The target is a nuclear transport factor 2 family protein from Flavobacteriia.

Target sequence: MMKRTILFLFAAGLLFSCTASTENKTQKIAENYLDLFSKRKELDRILSFYSADFEYRNVSFESDTNDPKFLFEQFYGWKDQNFKYQTDQSIEIRKIVTNDSTIVVTGKSMPYTYNGKPVEGNEFVIWLDLDKDYKIKKQTDWFDYPMEEIIEAYNLKNSFKIQ

Starting minibinder sequence: MTLEEADKKYKKANKEAAKEFEEALDSNTGMSDEELGEFFEKLPKKLLKEAKKLVAEVQEDEKQ

Folding the sequences together gives this model.
Amino acid sequence: MMKRTILFLFAAGLLFSCTASTENKTQKIAENYLDLFSKRKELDRILSFYSADFEYRNVSFESDTNDPKFLFEQFYGWKDQNFKYQTDQSIEIRKIVTNDSTIVVTGKSMPYTYNGKPVEGNEFVIWLDLDKDYKIKKQTDWFDYPMEEIIEAYNLKNSFKIQ
Amino acid sequence: MTLEEADKKYKKANKEAAKEFEEALDSNTGMSDEELGEFFEKLPKKLLKEAKKLVAEVQEDEKQ
Repeated sequence: MMKRTILFLFAAGLLFSCTASTENKTQKIAENYLDLFSKRKELDRILSFYSADFEYRNVSFESDTNDPKFLFEQFYGWKDQNFKYQTDQSIEIRKIVTNDSTIVVTGKSMPYTYNGKPVEGNEFVIWLDLDKDYKIKKQTDWFDYPMEEIIEAYNLKNSFKIQ
Repeated sequence: MTLEEADKKYKKANKEAAKEFEEALDSNTGMSDEELGEFFEKLPKKLLKEAKKLVAEVQEDEKQ
């Protein structure tokens, strides 16, 4: 009796605080996406979340791309042998905020090595904008990368200018 | 400055920015999604300017 009453109250609260089934769908999309993101194994599966008209910007590196495969292979290092996480999960989620067409995720990456050097992990924000088909049409990332990684990224982008 | 000093300063700035953004998310103080998104994009601009400054300082010291 009491468990059923609590469940009904929670369901009613969700209906009042979460308008429309689209918010519930966006939340589930976020959870499925982030599970794949954390496990770093099913590239074709996570790429399927992306719109053909996709735009990406990494504000920490001043980088962009329209290619989600490049994003995962190069910026996230899913094919980079110099990245090695200490656990089976690459991220710890702190907060997921969703509405009808937006997903905002905050958290930290799990500890890893980069070029053989240990890193405790990065605070991050990932902002996903969905199109009408619930595919990711725009993504904006912020990670608090170690300064060494920032310097390396700038040197690669501006090697002729830094001389 | 040393790379370690620059990293510490950058990490501190990033942590403060992340806290500020999460407080904006929690408060939901009448910002529309568009306003909150614009706030999110503007916040890293300060951090990018700081990162460029620190990169230059580290690179100069390392050439000494």

Every structure and outcome here is a computed view of the interface, and none comes from a laboratory measurement.

## Candidate 1

Binder A51, in helix 2, has no steady contact with the target. What happens to binding if we introduce A51K?

Predicted binding stays put, and the starting design remains the incumbent. The lysine forms a salt bridge with target E62, hydrogen-bonds to Y154 and the S60 backbone, and rests against I150 and Y154. Binder Y10 meanwhile loses target I150, which may offset these gains.

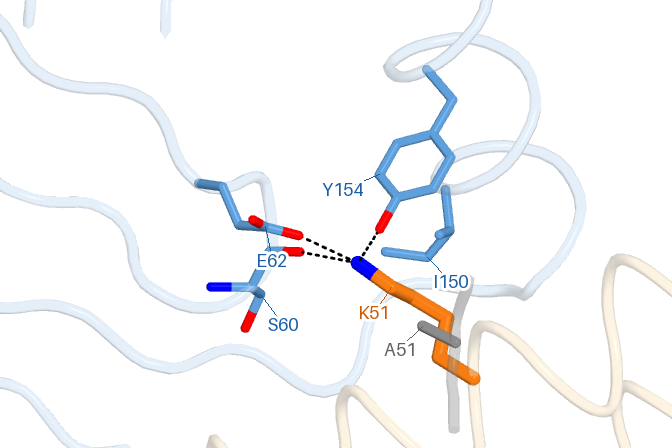
A51K beside target S60, E62, I150 and Y154, with the old side chain gray, the new one orange and target residues blue. Each close-up shows one of several predicted models, with close polar atoms joined by dashes; the discussion ignores those that don't recur across predictions.

## Candidate 2

Binder D7, L36, L47 and L48 touch target M147, W127, W142 and E62, respectively. Do D7F, L36W, L47F and L48T render the binder less effective?

Yes, it is predicted to be less effective, and the incumbent stays. The variant cannot be placed reliably, so its contacts are unknown. One possible cost is that phenylalanine cannot reproduce the aspartate's hydrogen bond to the target's M147 backbone.

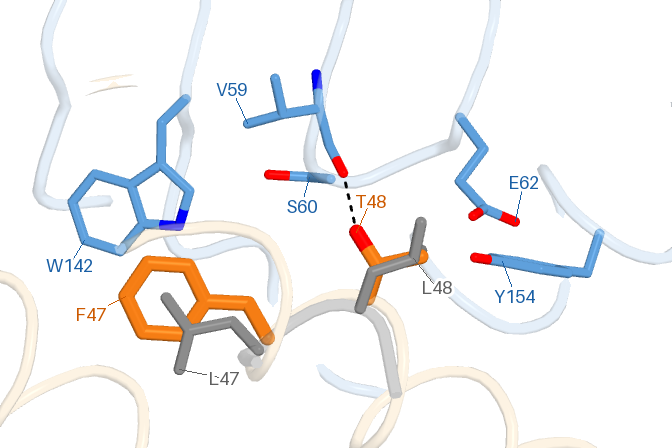
L48T and L47F with target V59, S60, E62, W142 and Y154.

## Candidate 3

In helix 1, binder L3 lies against target M147 and E148, binder A6 grazes M147, and binder A17 meets target W142. What do L3A, A6M and A17P do to binding?

They severely impair predicted binding and are discarded. No trustworthy pose emerges, but proline could disrupt the helix beside target W142.

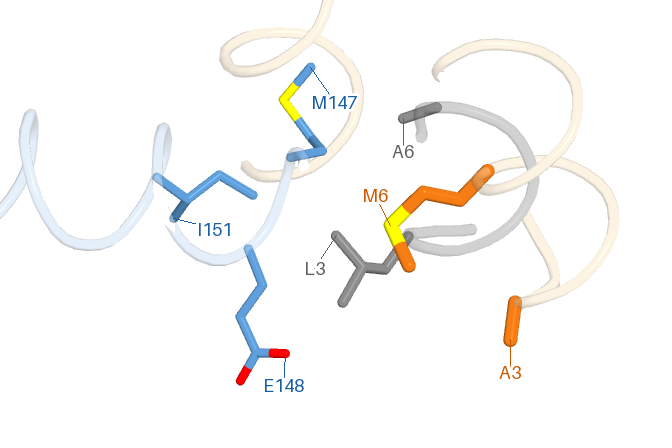
L3A and A6M, laid onto the earlier design's pose, near target M147, E148 and I151.

## Candidate 4

Binder L3 touches target M147 and E148, and binder D33 hydrogen-bonds to target N99. Binder G37 only brushes target W127, as binder Q59 does target N155 and I162. Is binding tighter, looser or the same with L3W, D33I, G37S and Q59M?

About the same, by prediction, so the incumbent holds. On the target, the tryptophan meets M147 and I151, the isoleucine N99 and T102, and the serine W127, while the methionine finds no steady partner. Binder K11 loses its polar bonds to target D144, perhaps cancelling the added packing.

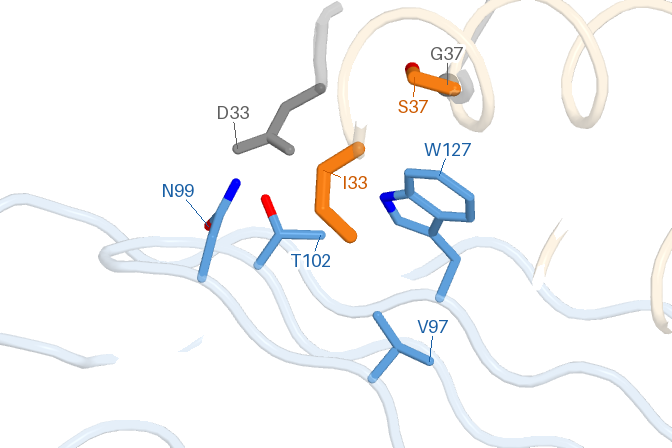
D33I and G37S with target V97, N99, T102 and W127.

## Candidate 5

Binder N14 hydrogen-bonds to target W142, while binder F21, L25 and L36 together cover target V97, V104, V125 and W127. Do N14K, F21Y, L25W and L36W make the binder bind better?

No, it is predicted to bind far worse, and the set is dropped. Without a dependable pose the cause is uncertain, though larger side chains may crowd this hydrophobic face of the target's sheet.

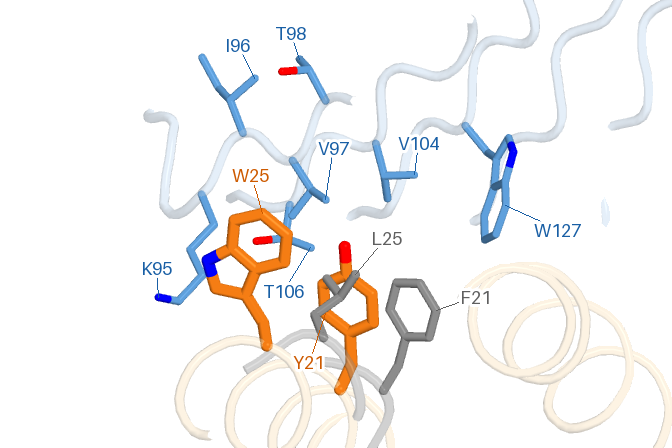
L25W and F21Y near target K95, V97, V104, T106 and W127.

## Candidate 6

Binder L47 rests on target W142. What happens to binding with L47Y alone?

Predicted binding hardly moves, so leucine stays. The tyrosine makes no steady target contact, suggesting that this particular contact with W142 is dispensable in the starting design.

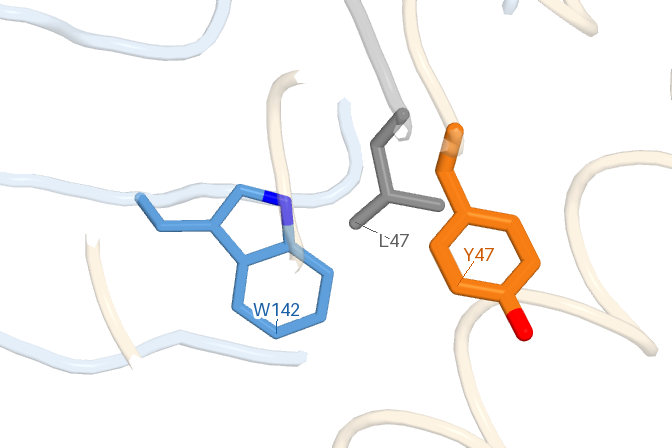
L47Y beside target W142.

## Candidate 7

Binder A18 touches target W142, which binder L43 only skims. Binder D33 hydrogen-bonds to target N99, and binder L48 lies against target E62. Do A18I, D33S, L43A and L48Y make the binder less effective?

No, it is predicted to be far more effective, and this candidate becomes the incumbent. The isoleucine spans target E123, V125 and W142, the alanine settles against W142, and the tyrosine reaches target F61, E62 and I150. The serine has no steady partner in this model. Adding bulk at 18 and 48 while trimming 43 plausibly improves the fit, though no single substitution can take the credit.

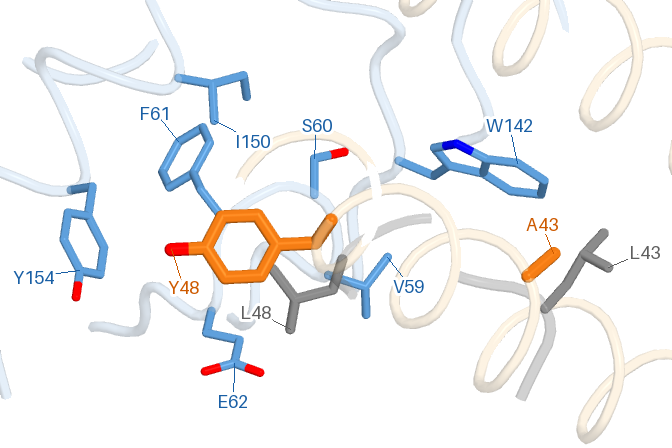
L48Y and L43A with target F61, E62, W142 and I150.

## Candidate 8

Binder P44 now touches target V59 and W142, binder A51 touches target M147, and binder Q59 has no steady contact. What do P44V, A51K and Q59I do to binding?

They enhance predicted binding, and all are carried forward. The valine keeps the proline's partners, the lysine engages target E62, I150 and the S60 backbone, and the isoleucine meets target Y154. Since A51K alone was neutral earlier, the gain may come from a steadier helix without proline, the new hydrophobic contact, or the combination.

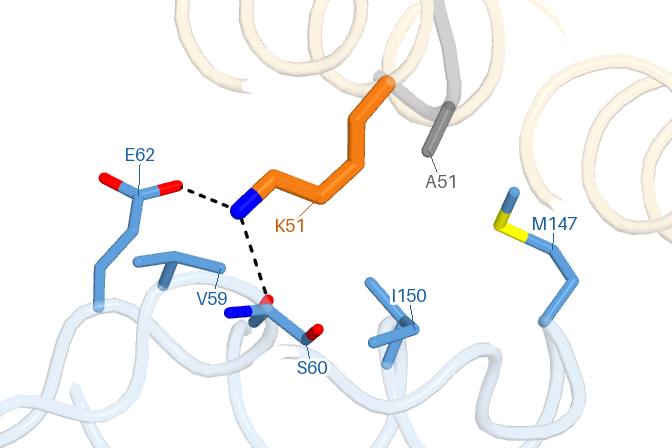
A51K with target V59, S60, E62, M147 and I150.

## Candidate 9

Binder K15 grazes target E123 and D144, and binder M31, in the loop, grazes target N99. Binder I18 covers target E123, F124, V125 and W142, while binder F40 covers V125, W127, T140 and W142. What is the verdict on K15Q, I18M, M31F and F40A: tighter, looser or the same?

Much looser in the prediction, so none is kept. The methionine retains the isoleucine's partners, the backbone at 31 bonds to target N99, and the glutamine has no steady contact. Alanine at 40 reaches only target W127, making lost aromatic packing a likely cause.

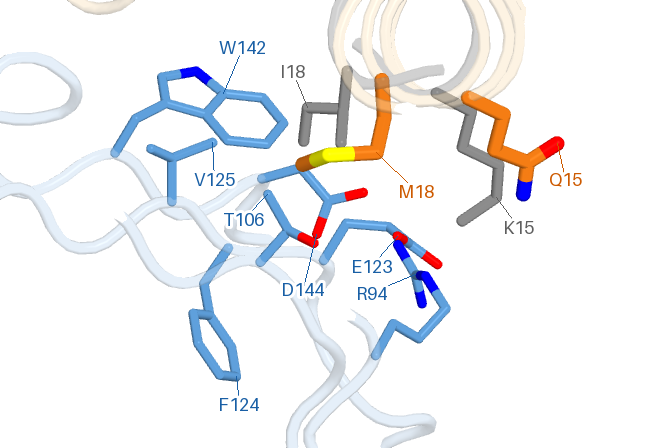
I18M and K15Q near target T106, E123, F124, V125, W142 and D144.

## Candidate 10

Binder A17 and A43 both sit against target W142. Binder E22 forms a salt bridge with target R94 and a hydrogen bond with T106. Do A17R, E22Y and A43I improve binding?

No, predicted binding is far worse, and the incumbent stands. Neither arginine nor isoleucine holds a steady contact, suggesting that small residues fit better beside target W142. The tyrosine touches target R94 and T106 and hydrogen-bonds to E123, but cannot replace the charge pairing.

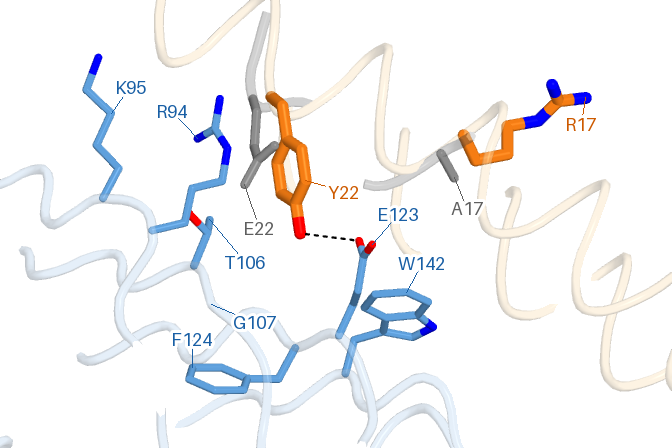
E22Y and A17R with target R94, T106, E123 and W142.

## Candidate 11

Binder G37 lies just within reach of target W127. If it is changed through G37K, what happens to binding?

Predicted binding stays about level, and glycine is retained. The lysine lies along target W127 and forms a salt bridge with D129, while binder S33 loses a hydrogen bond to target T102. The cost of desolvating and ordering a lysine may absorb any benefit.

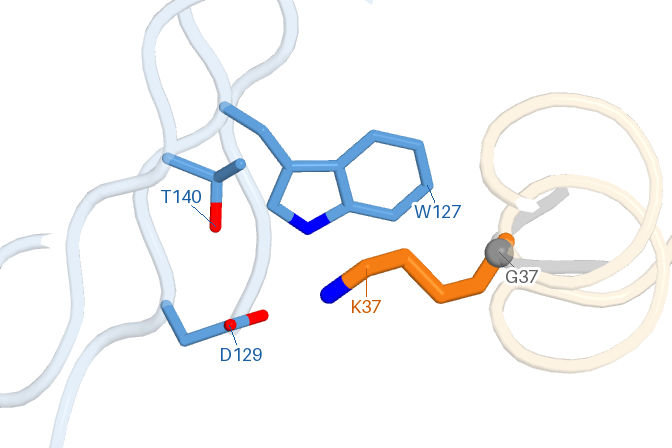
G37K with target W127, D129 and T140.

## Candidate 12

Binder K11 bonds to target N122 and D144, and binder E22 and D26 pair with target R94 and K95, respectively. Binder F40 covers target V125, W127, T140 and W142. Do K11Q, E22Q, D26G and F40Q render the binder less effective?

Yes, far less effective by prediction, and they are rejected. Positions 11 and 26 lose steady contact, position 22 keeps only target T106, and position 40 only W127. Removing salt bridges and aromatic packing together probably explains the drop, but their shares cannot be separated.

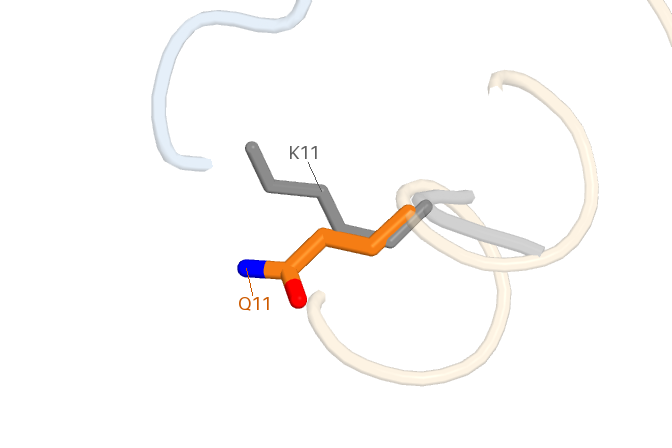
K11Q, with the old binder laid onto the new pose and no target residue close enough to draw.

## Candidate 13

Binder K15 has only glancing contact with target E123 and D144. What does K15Q do on its own?

It leaves predicted binding essentially unchanged, and lysine stays. The glutamine rests against target E123, so the charge seems unnecessary here. This also points to the other substitutions as the source of the loss in candidate 9.

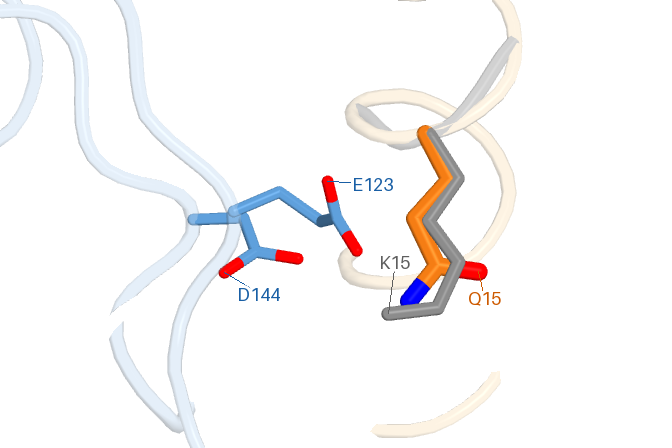
K15Q beside target E123 and D144.

## Candidate 14

Binder D7 bonds to the target's M147 backbone, and binder Y10 touches target M147 and I150. Binder D26 and E41 form salt bridges with target K95 and R57, respectively. Do D7E, Y10L, D26S and E41W give tighter, looser or the same binding?

The prediction is about the same, so the incumbent remains. The glutamate preserves the backbone bond, the leucine still touches target M147, the serine hydrogen-bonds to target K95, and the tryptophan finds target V59 and T140. Each replacement keeps or trades a contact, which may explain the even result.

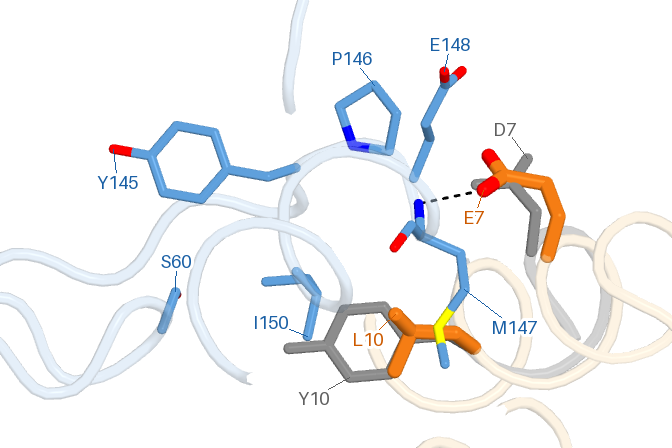
D7E and Y10L near target S60, P146, M147 and I150.

## Candidate 15

Binder Y10 touches target M147 and I150, and binder K11 bonds to target N122 and D144. Binder E22 bonds to target R94 and T106, and binder A43 meets target W142. Do Y10L, K11F, E22D and A43I make the binder bind better?

No, it is predicted to bind far worse, and nothing carries over. The phenylalanine has no steady partner, and the shorter aspartate keeps target R94 but loses T106. The leucine and isoleucine retain target M147 and W142, respectively, yet binder I18 loses target F124 and V125. Lost polar bonds and crowding at 43 are plausible causes, whereas Y10L was tolerated in candidate 14.

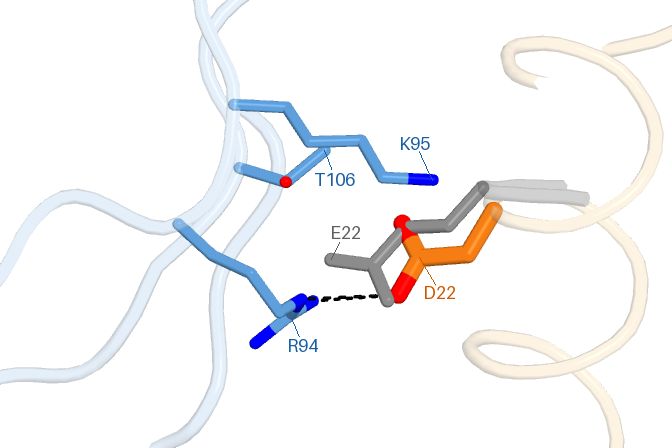
E22D with target R94, K95 and T106.

## Candidate 16

In the incumbent, binder S33, early in helix 2, hydrogen-bonds to target N99 and T102. What happens when S33D restores the starting residue?

Predicted binding increases, making this the new incumbent. The aspartate bonds only to N99, so its own contacts do not explain the gain. A subtle repositioning may contribute: binder Y10, F21 and L25 gain target S60, W142 and V104, respectively, although other contacts are lost.

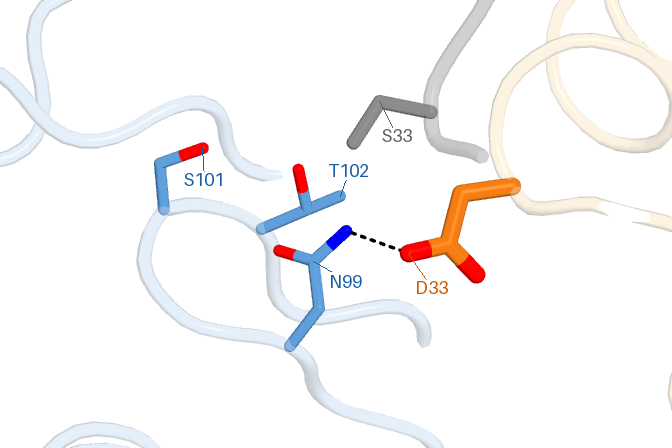
S33D with target N99, S101 and T102.

## Candidate 17

Binder Y10 now hydrogen-bonds to target S60 and touches M147 and I150. Binder L47 rests on target W142, and binder L54 on target M147. Do Y10F, L47Y and L54A make the binder less effective?

Yes, predicted binding falls sharply, and the incumbent is kept. The phenylalanine retains only target M147, which the alanine scarcely reaches, while the new tyrosine touches target V59, S60 and W142. Earlier designs tolerated L47Y and Y10L, so thinner packing at 54 is a reasonable suspect, possibly compounded by losing the recently formed bond to target S60.

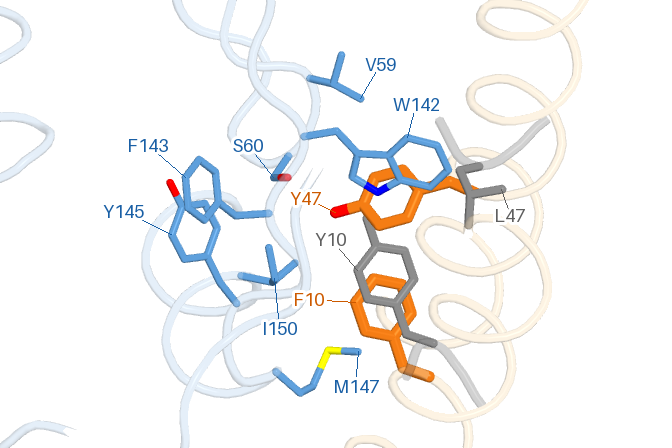
Y10F and L47Y near target V59, S60, W142, M147 and I150.

## The final design

The best design overall is candidate 16, which is predicted to bind far better than the start. It carries A18I, L43A, P44V, L48Y, A51K and Q59I.

Final sequence: MTLEEADKKYKKANKEAIKEFEEALDSNTGMSDEELGEFFEKAVKKLYKEKKKLVAEVIEDEKQ

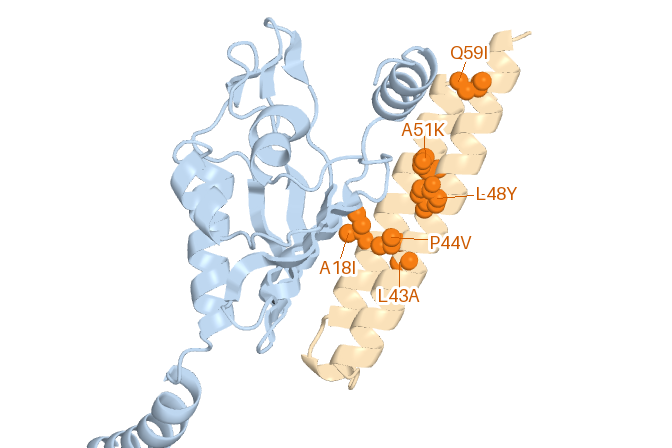
The final complex, with the target pale blue, the binder pale orange and side chains that differ from the start shown as orange spheres.

## What this target wants

The predictions favor close hydrophobic packing on the target's sheet around V104, V125, W127 and W142. The binder supplies this through I18, F21, L25 and F40, with small alanines at 17 and 43 beside target W142. Binder Y10, L54, V55 and I59 cover a second patch, the target helix bearing M147, I150, I151 and Y154. Binder V44, Y48 and K51 meet the target loop around V59, S60 and E62, though their benefit appears only in combinations.

Around this packing, the predictions favor lysine at binder 11 facing target D144, glutamate at 22 reaching target R94 and T106, and aspartate at 33 beside target N99. Only the last is supported by a single substitution. Binder positions 15, 26, 37 and 41 appear more tolerant, and an extra salt bridge need not help.

The changes to avoid, inferred from groups of substitutions, are proline or bulk at 17, isoleucine at 43, enlarging several sheet-facing residues together, stripping the large hydrophobic side chains at 40 or 54, and removing the charges at 11 and 22.